# Tuning an antibody against a Streptomyces purine catabolism regulatory protein

The target is a purine catabolism regulatory protein from Streptomyces, possibly a single domain of it: MADLVRSVLVPLQQARGGAQPLLETLTAYFDSGCVAAEAARRLSLSVRAFTYRLERIQHLTGANPADPVHRYTLQTAVIGARLLDWPAKTL

The starting antibody Fv, numbered sequentially along its heavy (H:) and light (L:) chains, with target residues left unprefixed: VH: QVQLQQPGADLVRPGVSVKLSCKASGYTDTNYYINWVKQRPGQGLEWIGMIDPEDGETRLSQKFKDKATLTVDKSSSTAYMQLSSPTSEDSAVYYCARMDMLTGIFYYWGQGTLVTVSA VL: DIVLTQSPASLTVSLGQRATISCRASKSLTEDWRRSLEWYQQKPGQPPKLLIYRVSNLESGIPARFSGSGSRTDFTLTINPVEADDVATYYCQQNYEYPITFGGGTKLEIK

Modelled complex:
Amino acid sequence: MADLVRSVLVPLQQARGGAQPLLETLTAYFDSGCVAAEAARRLSLSVRAFTYRLERIQHLTGANPADPVHRYTLQTAVIGARLLDWPAKTL
Amino acid sequence: QVQLQQPGADLVRPGVSVKLSCKASGYTDTNYYINWVKQRPGQGLEWIGMIDPEDGETRLSQKFKDKATLTVDKSSSTAYMQLSSPTSEDSAVYYCARMDMLTGIFYYWGQGTLVTVSA
Amino acid sequence: DIVLTQSPASLTVSLGQRATISCRASKSLTEDWRRSLEWYQQKPGQPPKLLIYRVSNLESGIPARFSGSGSRTDFTLTINPVEADDVATYYCQQNYEYPITFGGGTKLEIK
């Protein structure tokens, strides 16, 4: 669990505001069935702002949230992060 | 470096609409909202609304819905806020601020424009 | 709308002491991954300056004597030790939901 979060999601901490906004973005994306317009509505974001956040996630992690294989890895890592209370708690 | 340039002051007669400007420089993307914030003398900060400089989409506080109109001129990288039918209650400093789309945080603020509505 | 209530409205401290400023929200700001509370410093004639973002993260270039803490509805800005340059008004701000709102401000003075 911790090794997966470390390898997949720790790069998100390089974002200026830390990892939490991008973790929120991934959670909304997966909880909406990977429908960007629905996830954006949940976060009170325009689709353009939401898409920008997804592009930043892909840039930082190397994984495309819209790609089925990468999505599985990202979703599993996000579940792991929540169970470990990361990044509030260190790995 | 990112800069938001605002005129220092504007003297306005009651009922004559005024258009405040906020010119952005020092960056190459549009992944931010330009926000407007009001501060009356000796008082706190009040959010007016925001605009996406890429497509002009806006969100306004309900309080300012009929008072403020936000626009952008993308070619000059300038955001505008028009105050309709100014009264003495509109006398304030008006800041523009850049809100990051990734975080929602105001990293950069203009110096503010002091609007004085002569009684 | 989320109301942010700051206390005290003004605070006078001696150089070298600790200053503590409170911000209470009418709704939790720390649900899920969200920690939507910022602190700003504002000096006369200047725009607000970001000090702390997401409750407890120190902005680049801000002295370590500034710190933020809190959760849910209760948040604190701490200045320790207080220096002469800290004379200013301090505001909390939420972006948990629209409209964005600010606290009423706390004016810090040095005795």

Every structure and binding outcome here is computed, and none is measured by experiment.

## 1. H:G104S and L:D32G

H:Gly104 in CDR-H3 has no lasting contact with the target, and L:Asp32 in CDR-L1 only grazes Arg82. With both substituted, predicted affinity increases, and this mutant becomes the working design.

H:Ser104 hydrogen-bonds to Arg53, L:Gly32 makes no stable contact, and H:Tyr33 gains contacts with Ala49 and the Ser46 backbone. A small hydroxyl partner for Arg53 is a plausible source of the gain, though the glycine may contribute too.

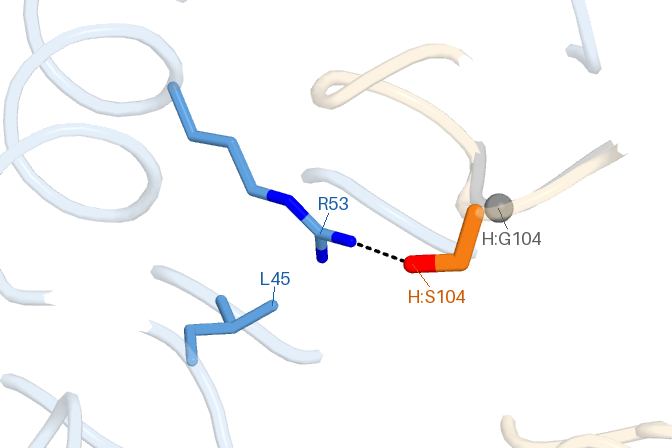
H:G104S beside Leu45 and Arg53, with the old side chain in gray, the new one in orange and target residues in blue. Each close-up shows one of several predicted models, with close polar atoms joined by dashes; a bond that most other predictions lack is treated as absent in the text.

## 2. H:D52P and H:E54I

Both CDR-H2 acids meet Arg48: H:Asp52 through a salt bridge and H:Glu54 through packing. Replacing them is expected to hurt binding, so the working design stays.

The proline and isoleucine hardly reach Arg48, and H:Tyr33 loses its recent gains. Removing both negative charges beside an arginine could be the cost, as could a proline constraining the loop.

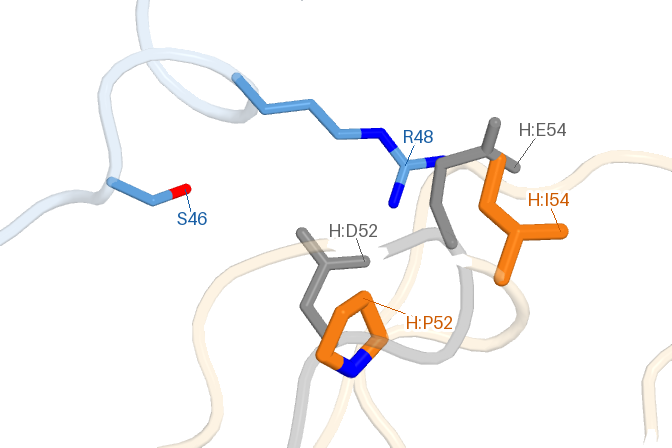
H:D52P and H:E54I near Ser46 and Arg48.

## 3. H:T30D

H:Thr30 in CDR-H1 hydrogen-bonds to Arg48 through its backbone. The aspartate mutant scores level with the working design and is not kept.

The same bond persists, which probably explains the indifference: a main-chain contact needs no particular side chain, and the added charge forms no salt bridge.

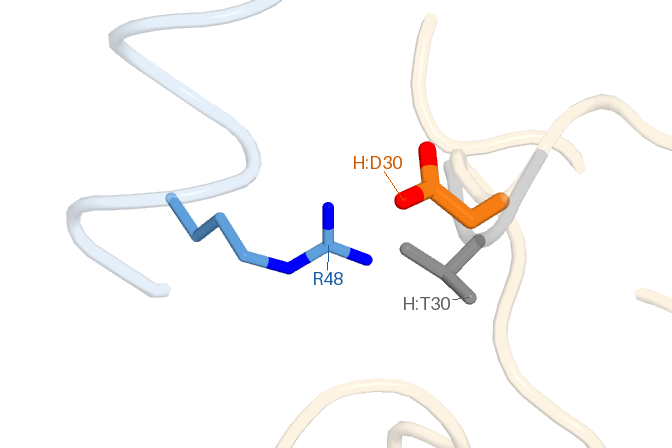
H:T30D next to Arg48.

## 4. L:Y98H

L:Tyr98 in CDR-L3 rests against Ser44. Histidine here is favored by the calculation and joins the working design.

The smaller ring still rests on Ser44, and the new contacts appear elsewhere. H:Arg59 hydrogen-bonds to the Leu45 backbone, L:Arg34 packs against Leu43, and H:Asp100 forms a salt bridge with Arg16. Trimming the ring may let the antibody settle closer to the Leu43–Leu45 stretch.

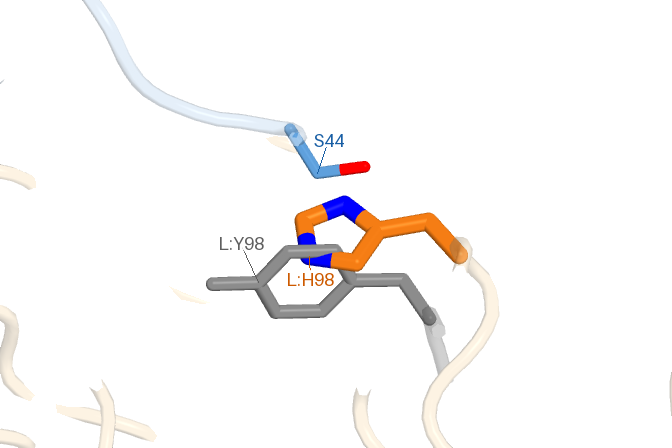
L:Y98H against Ser44.

## 5. H:T30D, H:I105V, H:F106M and L:S56T

The substitution at H:Thr30, whose backbone binds Arg48, returns with three others. H:Ile105 and H:Phe106 in CDR-H3 and L:Ser56 in CDR-L2 have no persistent target contact. The mutant scores above the working design, and all four substitutions carry forward.

The substituted positions contact the target as before. However, H:Leu102 trades Tyr52 for Ala15 and Pro21, and H:Tyr108 hydrogen-bonds to Arg16. An indirect adjustment of CDR-H3 is possible, but no single substitution can take the credit.

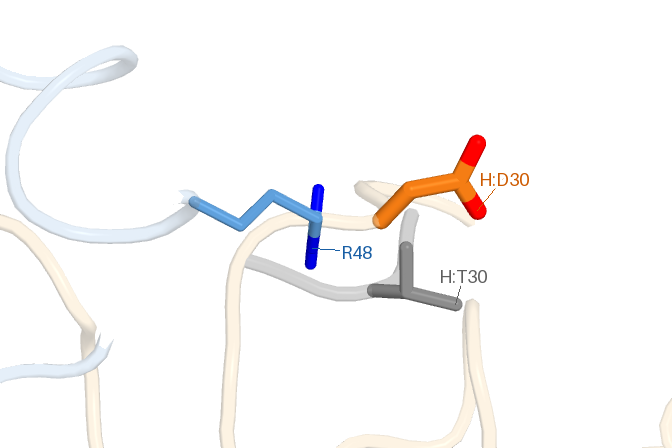
H:T30D, one of this mutant's substitutions, with Arg48.

## 6. H:D52G and H:Y107F

H:Asp52 holds its salt bridge to Arg48, while H:Tyr107 in CDR-H3 lies against Arg16. Predicted affinity hardly moves, and neither substitution is adopted.

Phenylalanine preserves the Arg16 packing, but glycine gives up the salt bridge, and H:Tyr33 again loses Ala49 and the Ser46 backbone. The bridge therefore looks dispensable, at least in this pairing and with H:Glu54 still present.

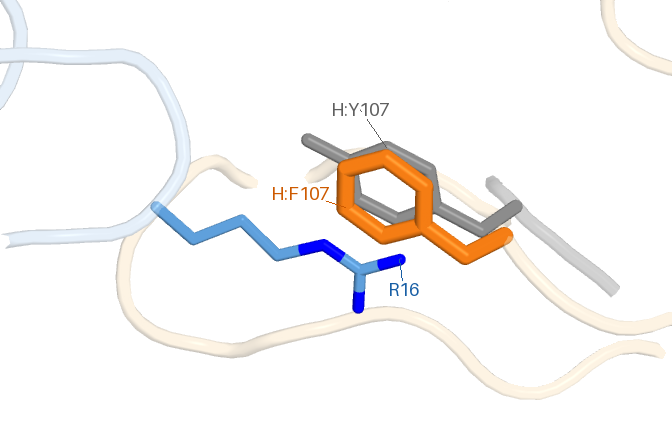
H:Y107F alongside Arg16.

## 7. H:Y107A

This substitution removes the whole ring that H:Tyr107 lays against Arg16. The calculation shows no real preference, so tyrosine stays.

Alanine loses the contact, and H:Tyr108 also lets go of Arg16, while H:Leu102 shifts from Pro21 onto it. The long, flexible side chain of this target loop arginine seems able to change partners cheaply.

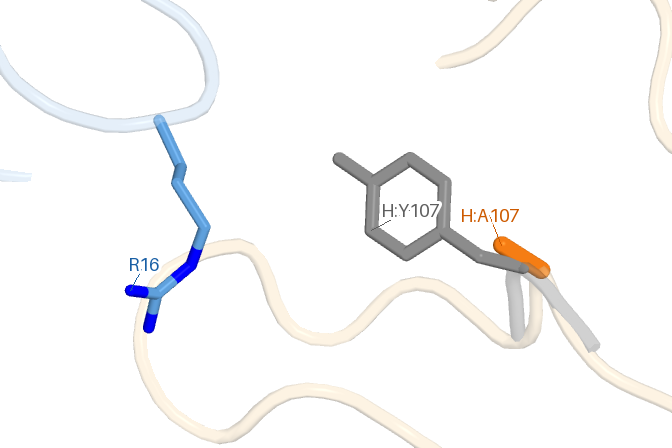
H:Y107A and target Arg16.

## 8. H:E54W, H:Y107W, L:W33I and L:Y96Q

H:Glu54 touches Arg48, H:Tyr107 touches Arg16, and L:Tyr96 in CDR-L3 brushes Ser44. L:Trp33 in CDR-L1 nestles among Gln20, Leu23, Glu24, Val78, Ala81, Arg82 and Pro87, and hydrogen-bonds to the Trp86 backbone. This mutant is inferior by the score and is dropped.

The new tryptophans keep the arginine contacts, and L:Gln96 still brushes Ser44. L:Ile33 retains Leu23 and Glu24 and bonds to Gln20 through its backbone, but loses everything from Val78 to Pro87. A side chain too small to span these helices is the leading suspect, though the other substitutions may share the blame.

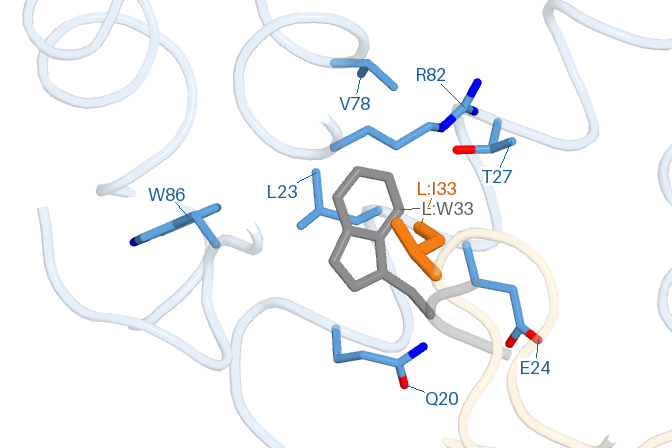
L:W33I among Gln20, Leu23, Glu24, Thr27, Val78, Arg82 and Trp86.

## 9. L:E97V

L:Glu97 in CDR-L3 makes only glancing contact with Ser44. Valine is expected neither to help nor to hurt, and is left out.

It skims Ser44 just as lightly, suggesting that charge matters little at this edge of the interface. The bond from H:Tyr108 to Arg16 disappears without evident cost.

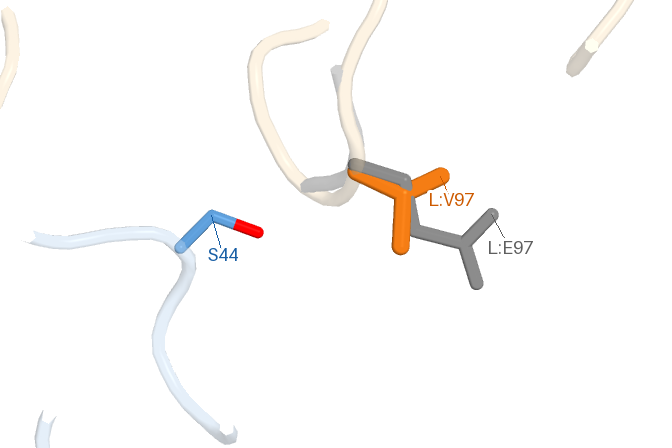
L:E97V near Ser44.

## 10. H:R59L and H:Y108I

H:Arg59 in CDR-H2 hydrogen-bonds to the backbone of Ser44 and Leu45, and H:Tyr108 in CDR-H3 to Arg16. The mutant scores about the same as the working design, which is retained.

Neither hydrophobic replacement holds on to the target, and H:Leu102 again moves toward Arg16. The lost hydrogen bonds may add little because water can satisfy the same polar groups.

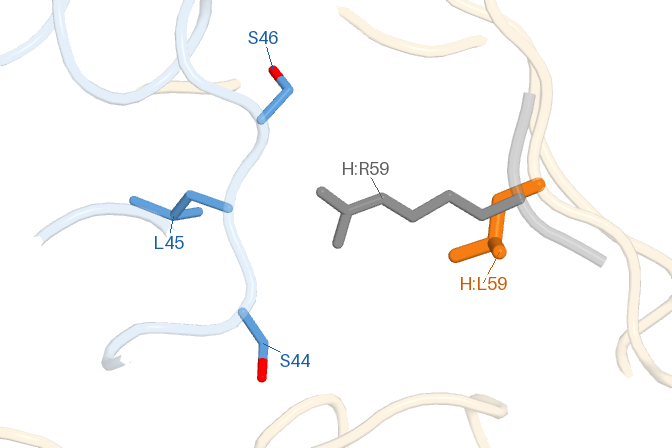
H:R59L with Ser44, Leu45 and Ser46.

## 11. H:S104A and L:Y96Q

H:Ser104 hydrogen-bonds to Arg53, whereas L:Tyr96 only skims Ser44. Predicted affinity decreases, and both original residues stay.

Lacking the hydroxyl, H:Ala104 scarcely contacts Arg53. L:Gln96 loses touch with Ser44, and H:Leu102 leaves Ala15 and Pro21. The result fits a useful serine hydrogen bond, as in mutant 1. However, L:Y96Q also appears in the lower-scoring mutant 8, so it could be responsible instead.

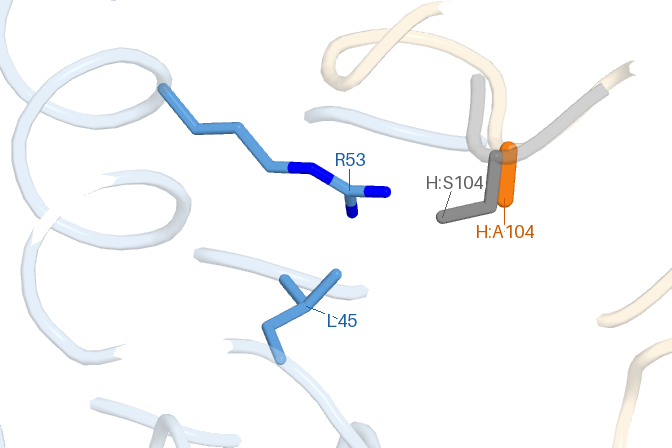
H:S104A beside Leu45 and Arg53.

## 12. H:D52W

Tryptophan replaces H:Asp52, the salt-bridge partner of Arg48. The substitution is disfavored by the calculation and is discarded.

The indole packs against Arg48, but H:Asp30 and H:Glu54 lose their hold on that arginine, and H:Tyr33 loses the Ser46 backbone. Since glycine was tolerated in mutant 6, crowding is a likelier cause than lost charge alone.

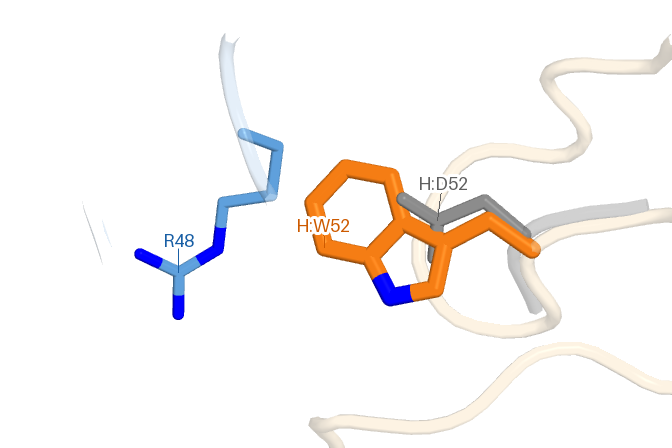
H:D52W against Arg48.

## 13. H:L102F and H:T103A

In CDR-H3, H:Leu102 sits against Ala15, Pro21 and Leu22, with its backbone bonded to Arg53, and H:Thr103 leans on Arg16. This pair scores far below the working design and is rejected.

H:Phe102 keeps leucine's contacts and adds Arg16 and Arg56, while H:Ala103 only grazes Pro21 and Arg53. The contacts do not explain so large a drop. The ring may strain the fit, or the loop may need threonine for its shape.

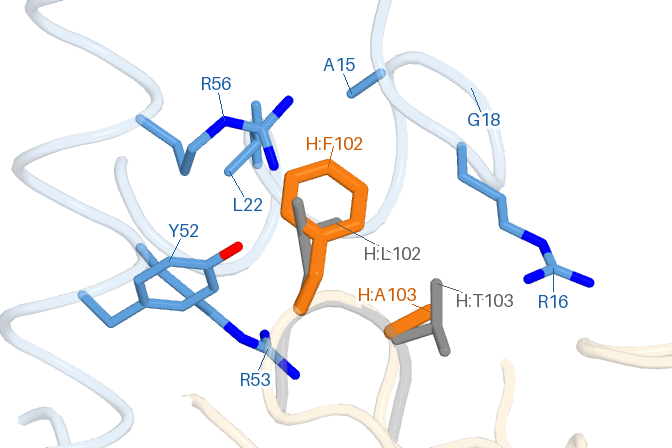
H:L102F and H:T103A amid Ala15, Arg16, Leu22, Tyr52, Arg53 and Arg56.

## 14. H:L102E

Here H:Leu102 alone changes, putting a charge where it meets Ala15, Pro21 and Leu22. Predicted affinity is essentially unchanged, and leucine remains.

Glutamate keeps Leu22 and the backbone bond to Arg53, and exchanges Ala15 and Pro21 for a salt bridge with Arg56. The trade appears to be even. H:Thr103 also loses Arg16, so that contact alone is unlikely to explain mutant 13.

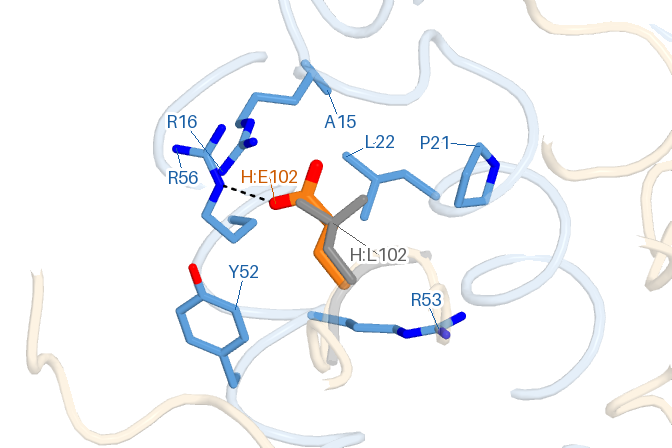
H:L102E among Ala15, Arg16, Pro21, Leu22, Arg53 and Arg56.

## 15. H:D30T

This reverts H:Asp30, whose backbone bonds to Arg48, to the starting threonine. The score is about even, so the working design keeps aspartate.

The backbone bond survives again. Together with mutant 3, this suggests that the gain in mutant 5 comes from among H:I105V, H:F106M and L:S56T.

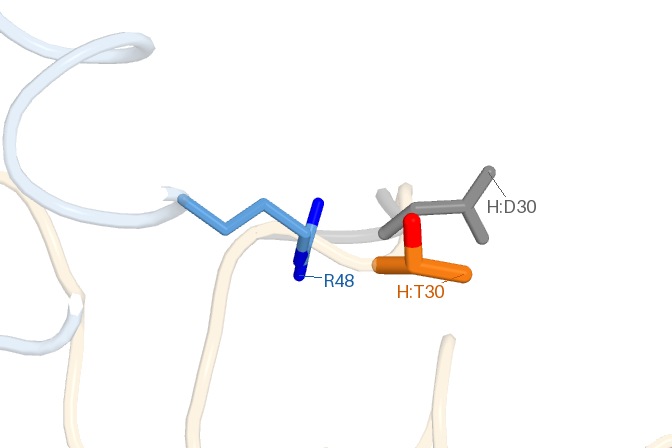
H:D30T next to Arg48.

## 16. H:T103H and H:S104R

Larger side chains replace H:Thr103, which contacts Arg16, and H:Ser104, which hydrogen-bonds to Arg53. The pair is expected to hurt binding severely and is not carried forward.

H:His103 bonds to the Arg16 backbone. H:Arg104 reaches Leu45 and the Leu43 backbone and forms a salt bridge with Glu24, while L:Arg54 loses its own bridge to that glutamate. The new arginine also sits close to the positive Arg53, so repulsion is a likely cost. Still, both of the steepest drops involve replacing H:Thr103, which may matter in its own right.

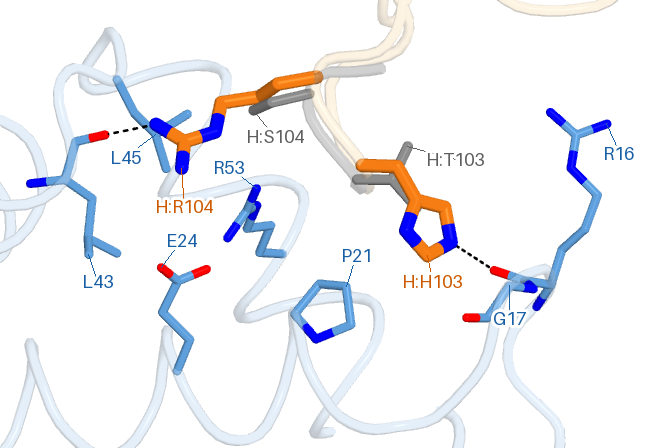
H:T103H and H:S104R with Arg16, Glu24, Leu43, Leu45 and Arg53.

## What this target wants from a binder

The best design overall is mutant 5, carrying H:T30D, H:G104S, H:I105V, H:F106M, L:D32G, L:S56T and L:Y98H. It scores far above the starting antibody, and its interface is predicted with confidence.

Its sequence: VH: QVQLQQPGADLVRPGVSVKLSCKASGYTDDNYYINWVKQRPGQGLEWIGMIDPEDGETRLSQKFKDKATLTVDKSSSTAYMQLSSPTSEDSAVYYCARMDMLTSVMYYWGQGTLVTVSA VL: DIVLTQSPASLTVSLGQRATISCRASKSLTEGWRRSLEWYQQKPGQPPKLLIYRVTNLESGIPARFSGSGSRTDFTLTINPVEADDVATYYCQQNYEHPITFGGGTKLEIK

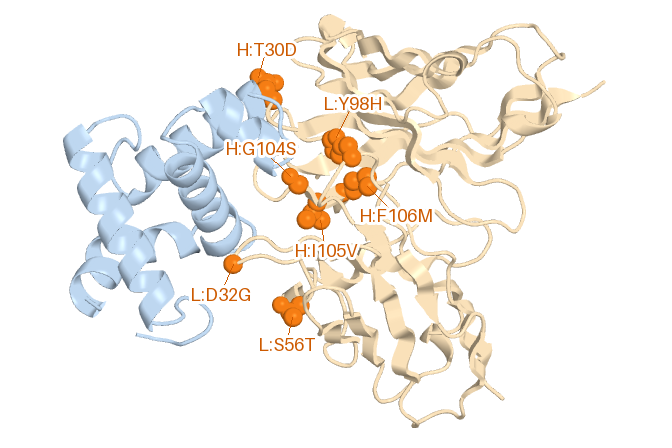
The final complex, with the target in pale blue, the antibody in pale orange and side chains that differ from the start as orange spheres.

The predictions favor a CDR-H3 that surrounds Arg53, with backbone hydrogen bonds from H:Met101 and H:Leu102 and a small hydroxyl side chain at H:104. Threonine is the safest choice at H:103, while H:102 accepts leucine for packing or glutamate to meet Arg56.

On the light chain, they favor keeping a large aromatic at L:33, spanning the helices that carry Leu23 and Arg82, and tyrosine at L:96, though neither is tested alone. Histidine at L:98, beside Ser44, is the one gain traced to a single substitution.

Around Arg48, the calculations favor a compact residue at H:52 and are content with the acidic pair H:Asp52 and H:Glu54. They are tolerant of the changes tried at H:30, H:59, H:108 and L:97, and of smaller side chains at H:107.

The things to avoid are bulk at H:52, proline there combined with loss of H:Glu54, positive charge beside Arg53, and paired changes that replace H:Thr103. Extra contacts on this arginine-rich surface do not reliably raise predicted affinity, so each should be weighed against what it displaces.